Engineer: The target is a cupin 2 conserved barrel domain-containing protein from an unclassified Chloroflexota bacterium, possibly just one domain of it. The site spans several strands and loops, and the binder is an antibody Fv, numbered sequentially along each chain.

The target sequence is: MAKSKYGKYLATIPFHKTPAGALFSTGAKEMGGLKLHVIYACAYKTGITGMSTKPHVHKYDEAVFFIGSDPEHLDELGAEVEISIGELGKEEKHTFDKPTVLIAPAGLHHCPIVTKRIDKPYVCMAVSLVGERND

The starting design is: VH: QVQLQQPGSELVRPGASVKLSCKASGYKLTSDAFHWVKQRPGQGLEWIGNIYPNLKIINYNEKFKRKATLTVDTSSNTAYMELSSLTSEDSAVYFCTVDDNDYWGQGTSVTVSS VL: DVVMTQTPLSLPVSLGDQASISCRSSQSLLDFDGDNSLHWYLQKPGQSPKLLIYKASNRASGVPDRFSGSGSGTDFTLKISRVEAEDLGVYFCSQGVDFVATFGGGTKLEIK

This is the structural model for those sequences.
């Protein structure tokens, strides 16, 4: 079989069907040594989004994107989401219904994320600026 | 250290309701959730539902949505599960548990007897 | 709904044997943190369940290293390298990806 010069720069994304919906998780191992980790999930129901039920913090920078799934309405999220920012007992709760990014520099306490209302599925995508998420 | 205290047994009549309690002490819960689990004699574990009091979120196993009602008294750190319209199928041990630190109550044995 | 299937239902062993218990799920247990949200419990007679392994392969506090968990996605295994009398009881797997716990049917580890 012929070897490809550039095929190593393409990888099929391994989406998983899970009880929480379809998601993938890729880091440096899956991405040829690039120093980022991406978790991508579709949210389709109300309740806790992600796995954190209380505030947590990372030693790395992270951006969490909330993006609508309707290509004809890119300025809409299709849902109402609440996020807690700050330490337990001192957190602020912020609610949004438009495409939004949580800008989470290292040391920022954040979560839980709660989907309060959902009219259309949306994408929640966490991009961590580190090859391996070591919490 | 966290302890979950449940009454040992309840004897109830068919068609009645019973309200089971689960009092947490030592309050080192990191998940904020109380779960309820059913185990009939000689049978496996069956998850009923959970409650996240700080988030005001309640989740039910669909099988138990019309059987169980979960509440919490946050001032006393006590979770409650009310079972309604009791039948012999509801005779079981009912455990409460918390996510984070693997603390389980000793269970309440409910006996539905005519 | 997710279905959790354990095999075998009963596992007779001699003390000192290795034991292996399988848990299969109808859907991937990969969670939003990138972990496999599959947990193992032991329930001894007359007792409440006790956590042994969390997130597929992590031993809970105080669990001997003769217990090990492995697997990912939909197929998971609990192994006991040398069975001791205190290990007897019923083993359950569970999933927690969607905050709705689902238990496997259990595997009874018993002396033959």

How do they meet?

Analyst: Every structure and outcome here is computed, with nothing measured in a lab. Light CDR-L1 lies along target His16 to Pro19 and reaches Met51, with light Phe32 against a hydrophobic patch around target Ile39, Ala41 and Cys124. Light CDR-L3 bridges the target loops carrying Pro19 and Met51, while heavy CDR-H2 gathers around target Ile48.

Engineer: With that as the baseline, what does light G96H do?

Analyst: Predicted binding is about the same, so the baseline stays. Light Gly96, in CDR-L3, only grazes target Met51, and histidine does no more despite its ring. Elsewhere, heavy Ile57 loses contact with target Val114 at no evident cost.

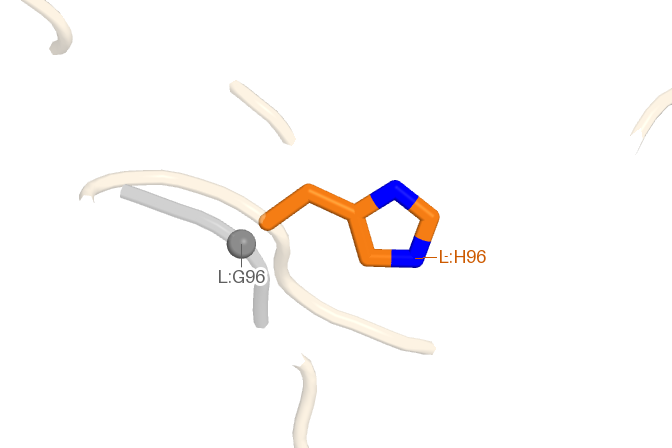
Light G96H is shown with the old residue gray and the new one orange; target residues, blue in close-ups, are too distant to appear here. Throughout, dashed lines are the polar contacts of just the one model drawn; the discussion ignores those that don't recur across predictions.

Engineer: What about light F99H?

Analyst: Computed binding goes up, and this mutant becomes the baseline. In CDR-L3, light Phe99 rests against target Ile48, Gly50, Met51 and Thr53. Histidine gives up Thr53, keeps Ile48 and Met51, and hydrogen-bonds to the Gly50 backbone. A compact, polar ring probably suits a loop offering both greasy side chains and an available backbone group.

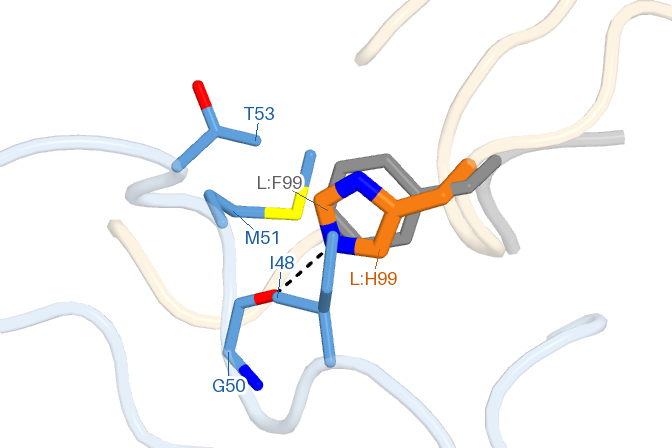
Light F99H is shown with target Ile48, Gly50, Met51 and Thr53.

Engineer: How does light D31W/V97W fare?

Analyst: Predicted binding is far weaker, and the pair is dropped. In the baseline, light Asp31 in CDR-L1 contacts target Met51, and light Val97 in CDR-L3 contacts target Pro19. The mutant cannot be placed reliably on the target, so its contacts are unknown. Tryptophan may be too bulky at either position or both.

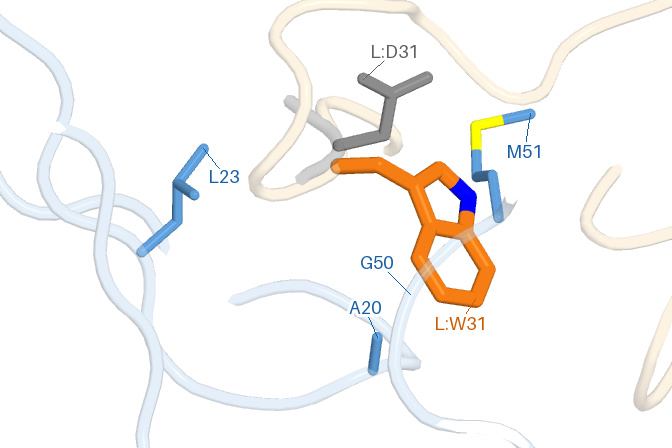
Light D31W is shown with target Ala20, Leu23, Gly50 and Met51.

Engineer: And light S37L?

Analyst: It is predicted to diminish binding, so serine stays. Light Ser37, in CDR-L1, just brushes target Met51. Leucine makes fuller contact there, but light Ser28 no longer rests against target His16. The larger side chain may shift the loop at the expense of its other end.

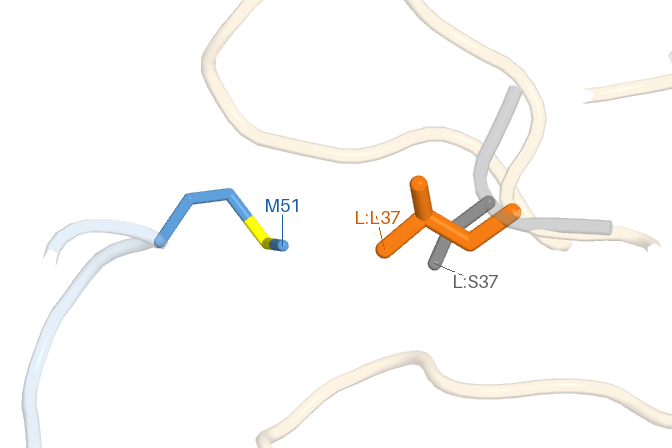
Light S37L is shown beside target Met51.

Engineer: What happens with light H99Y?

Analyst: Computed binding goes down sharply, and light His99 is retained. Tyrosine preserves the contacts with target Ile48 and Met51 and the hydrogen bond to the Gly50 backbone, even adding one to the Met51 backbone. Those contacts don't explain the loss. Perhaps the longer side chain fits only with strain, which would agree with histidine also outdoing phenylalanine.

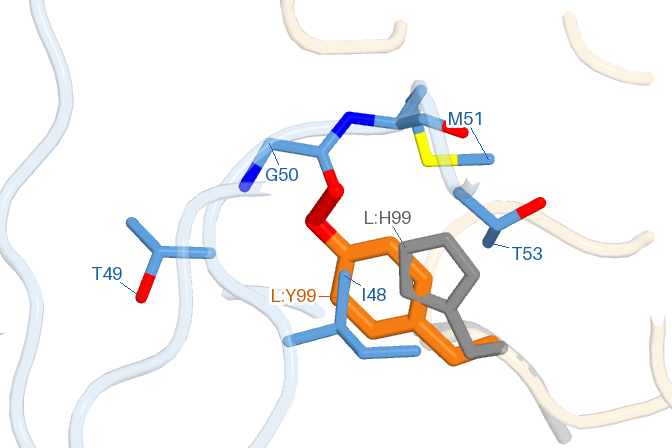
Light H99Y is shown with target Ile48, Thr49, Gly50, Met51 and Thr53.

Engineer: What comes of light S28L/L30N?

Analyst: The predicted effect is negative, and neither CDR-L1 mutation is kept. Light Leu28 still touches target His16 but lacks serine's backbone-to-backbone hydrogen bond with target Lys17. Light Leu30 sits against target His16 and Leu23, whereas asparagine merely skims them and Thr18. Light Gln27 also loses target Thr18, while light Phe32 and Val97 gain target Ala20. Lost backbone pairing and lost hydrophobic contact are both plausible causes.

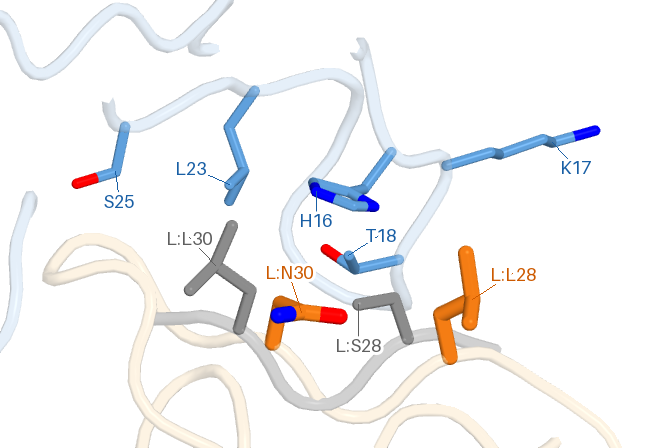
Light S28L/L30N is shown with target His16, Lys17, Thr18, Leu23 and Ser25.

Engineer: On the other chain, what does heavy N54D do?

Analyst: It is predicted to be harmless but no help, leaving the baseline as it is. Heavy Asn54, in CDR-H2, scarcely reaches target Lys93. Aspartate could in principle pair with that lysine, yet it makes no lasting target contact. New contacts from light Gln27 to target Lys17 and light Gln95 to target Pro19 bring no clear benefit.

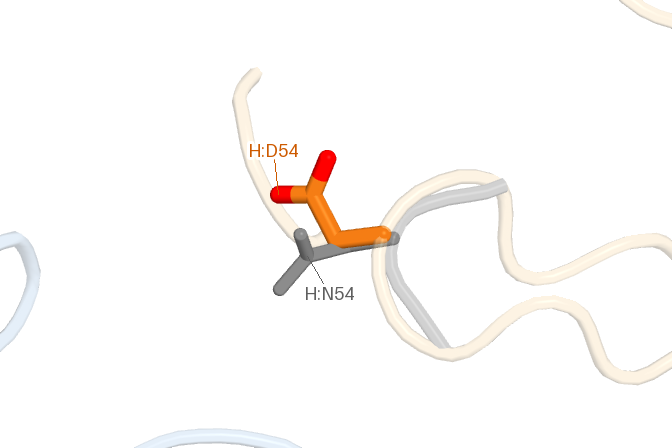
Heavy N54D is shown with no target residue near enough to draw.

Engineer: How about light V97M/H99V?

Analyst: The pair is predicted to be very harmful and is discarded. These CDR-L3 positions normally meet separate target loops, light Val97 at Pro19 and light His99 at Ile48, Gly50 and Met51. No trustworthy arrangement emerges for the mutant. Valine's side chain cannot hydrogen-bond as histidine's can, which may matter, but the longer methionine could also contribute.

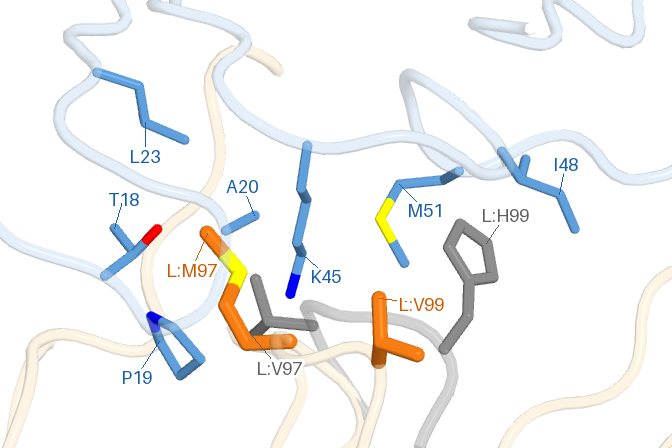
Light V97M/H99V, laid onto the earlier design's pose, is shown with target residues including Pro19, Ala20, Ile48 and Met51.

Engineer: What is the result for light D33E?

Analyst: Predicted binding is weaker, so aspartate remains. In the baseline, light Asp33 in CDR-L1 lies against target Met51 and forms a salt bridge with target Arg133. Glutamate keeps the Met51 contact but loses the bridge. Since the charge is unchanged, the extra methylene probably puts the carboxylate out of position.

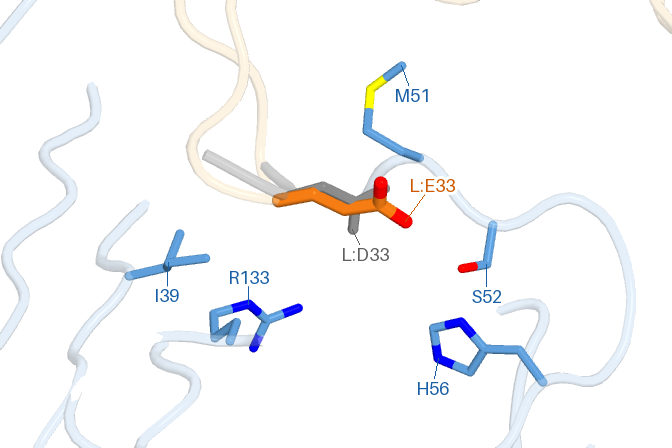
Light D33E is shown with target Ile39, Met51, Ser52, His56 and Arg133.

Engineer: And light L29V/D33N?

Analyst: The predicted effect is strongly negative, and the baseline stands. Shortening light Leu29 to valine removes its contact with target Pro19. Light Asn33 still meets target Met51 but, being neutral, cannot form the salt bridge with Arg133. That fits the glutamate result, although the two CDR-L1 mutations cannot be weighed separately here.

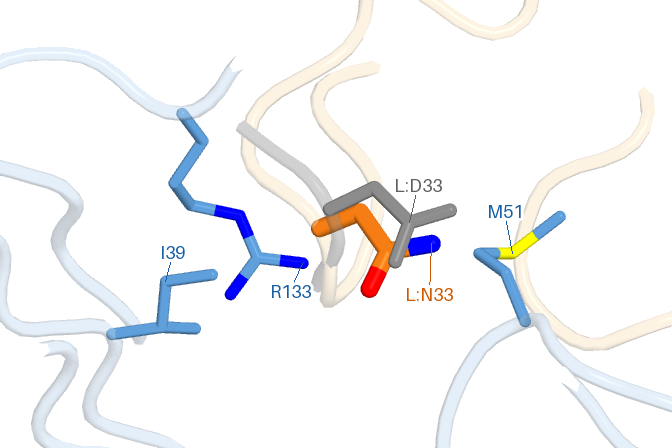
Light D33N is shown with target Ile39, Met51 and Arg133.

Engineer: What does light N36Y/V100R give?

Analyst: It is predicted to boost binding, and both mutations join light F99H in the baseline. Neither light Asn36 in CDR-L1 nor light Val100 in CDR-L3 has a consistent target contact beforehand. The tyrosine lightly touches target His16, and light Leu30 gains contact with target Ser25. The arginine sits near target Lys45, a like charge that would ordinarily repel it. CDR-L1 may settle more snugly, but the contacts explain little, and neither mutation can take the credit alone.

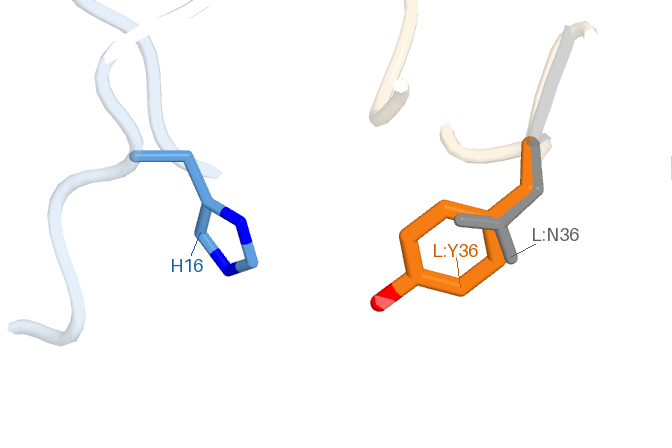
Light N36Y is shown beside target His16.

Engineer: How does light S37R/D98L compare with that baseline?

Analyst: Computed binding goes down a long way, so neither is adopted. Light Arg37 presses against target Met51, which serine hardly reaches. In CDR-L3, light Asp98 contacts target Pro19 and Ala20, and leucine holds only Ala20. Light Leu29 also loses target Pro19, and the salt bridge from light Asp33 to target Arg133 breaks. As with light S37L, bulk at position 37 may displace CDR-L1, though light Leu98 could share the blame.

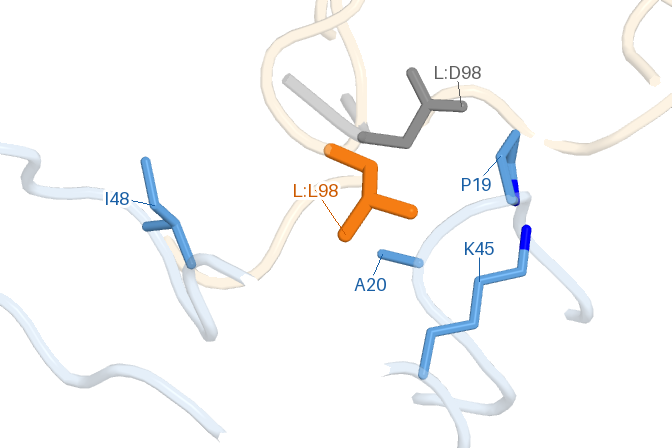
Light D98L is shown with target Pro19, Ala20, Lys45 and Ile48.

Engineer: What about light D31T/D98W?

Analyst: This mutant is predicted to diminish binding greatly and is set aside. Light Thr31 keeps aspartate's contact with target Met51, but light Trp98 leaves target Pro19 and Ala20 for Met51. Light Phe32 trades target Ala41 for Tyr40 and Met125, and heavy Asp99 gains a hydrogen bond to target Thr53. Meanwhile, light Ser28 loses its hydrogen bond to target His16, and light Leu30 loses target Ser25. Such widespread change suggests that the antibody shifts into a less favorable position.

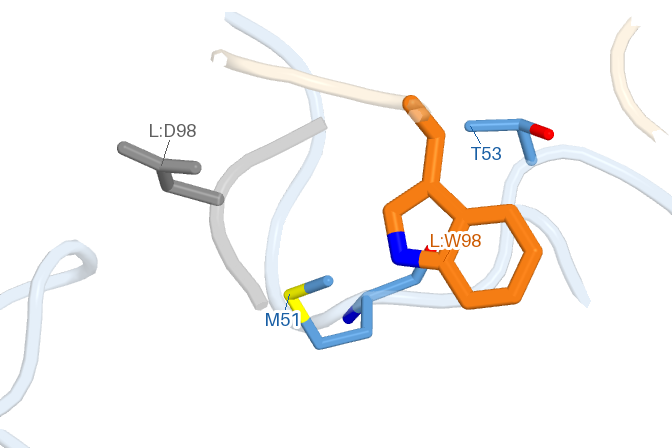
Light D98W is shown with target Met51 and Thr53, with the old binder laid onto the new pose.

Engineer: What does heavy S31G do?

Analyst: The predicted effect is neutral, and serine is kept. Heavy Ser31, in CDR-H1, makes glancing contact with target Lys54, while glycine hydrogen-bonds through its backbone to target Thr53. The serine side chain seems dispensable, and the new bond brings no net gain.

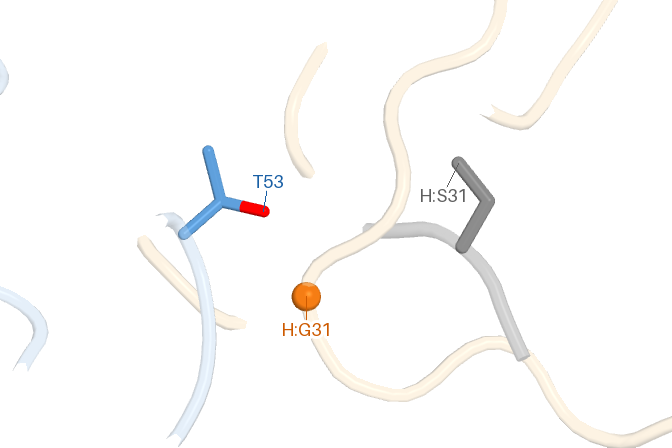
Heavy S31G is shown with target Thr53, with the old binder overlaid on the new pose.

Engineer: And light F32M?

Analyst: Computed binding holds about level, so the baseline is unchanged. Light Phe32 nestles against target Ile39, Ala41, Gly50 and Cys124. Methionine keeps Ala41 and Gly50 and exchanges the others for Thr49, while light Leu29 loses target Pro19. A flexible hydrophobic side chain can apparently stand in for the ring.

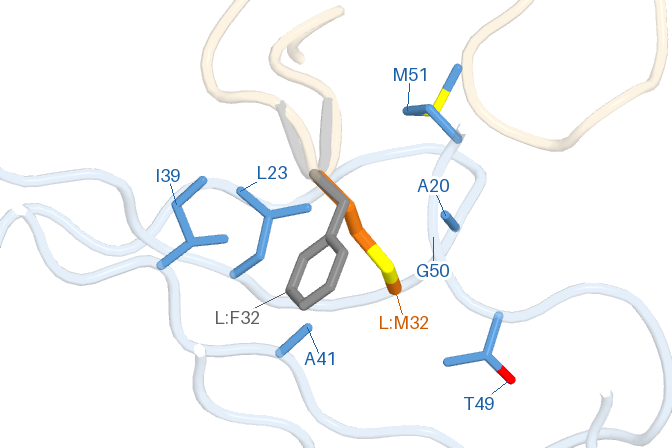
Light F32M is shown with target residues including Ile39, Ala41, Thr49 and Gly50.

Engineer: How does heavy S31G/light A60E turn out?

Analyst: Predicted binding is essentially unchanged, and neither mutation is carried forward. Heavy Gly31 again swaps a faint contact with target Lys54 for a backbone hydrogen bond to Thr53. Light position 60, in CDR-L2, has no persistent target contact as alanine or glutamate, which probably explains why the added charge matters little.

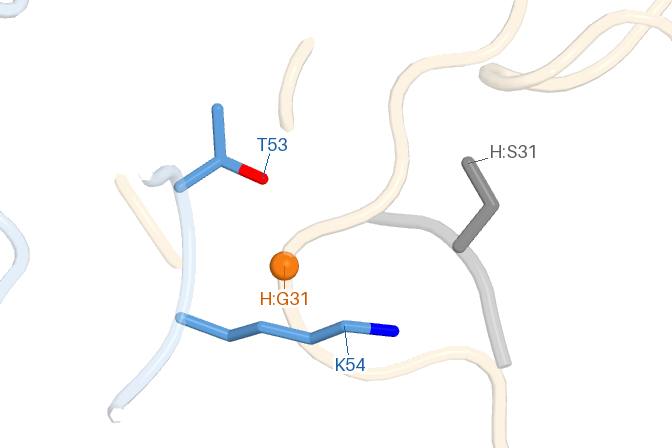
Heavy S31G is shown with target Thr53 and Lys54, with the old binder laid onto the new pose.

Engineer: Which design is best overall?

Analyst: It is light N36Y/F99H/V100R with the original heavy chain. Its predicted binding is far stronger than the starting design's, and its interface is modelled with confidence.

Its sequence is: VH: QVQLQQPGSELVRPGASVKLSCKASGYKLTSDAFHWVKQRPGQGLEWIGNIYPNLKIINYNEKFKRKATLTVDTSSNTAYMELSSLTSEDSAVYFCTVDDNDYWGQGTSVTVSS VL: DVVMTQTPLSLPVSLGDQASISCRSSQSLLDFDGDYSLHWYLQKPGQSPKLLIYKASNRASGVPDRFSGSGSGTDFTLKISRVEAEDLGVYFCSQGVDHRATFGGGTKLEIK

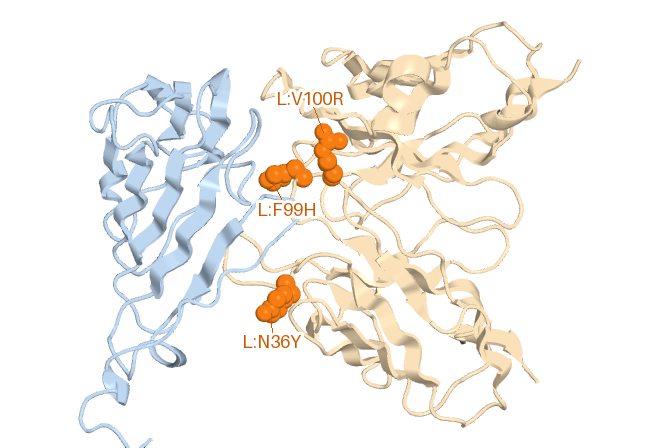
The whole final complex is shown with the target pale blue, the binder pale orange and the side chains of light N36Y/F99H/V100R as orange spheres.

Engineer: So what does this target want from a binder?

Analyst: The predictions favor an interface carried mainly by light CDR-L1 and CDR-L3, with heavy Tyr52, Leu55 and Ile57, never varied here, around target Ile48. They favor histidine at light 99, a compact ring that hydrogen-bonds to the target Gly50 backbone, and a short acid, light Asp33, facing target Arg133. Light 32 accepts either hydrophobic side chain tried, phenylalanine or methionine.

On the evidence of paired mutations only, they favor light Tyr36 together with Arg100, and keeping small light Ser28, aliphatic light Leu29, Leu30 and Val97, and light Asp98 along target His16 to Ala20.

They disfavor tyrosine at light 99, glutamate at light 33 and larger residues at light 37, and every mutant adding tryptophan at light 31, 97 or 98 has much weaker predicted binding. Extra contact with target Met51 brings no predicted gain in these mutants, so the better prospect is to preserve the fit against both target loops at once.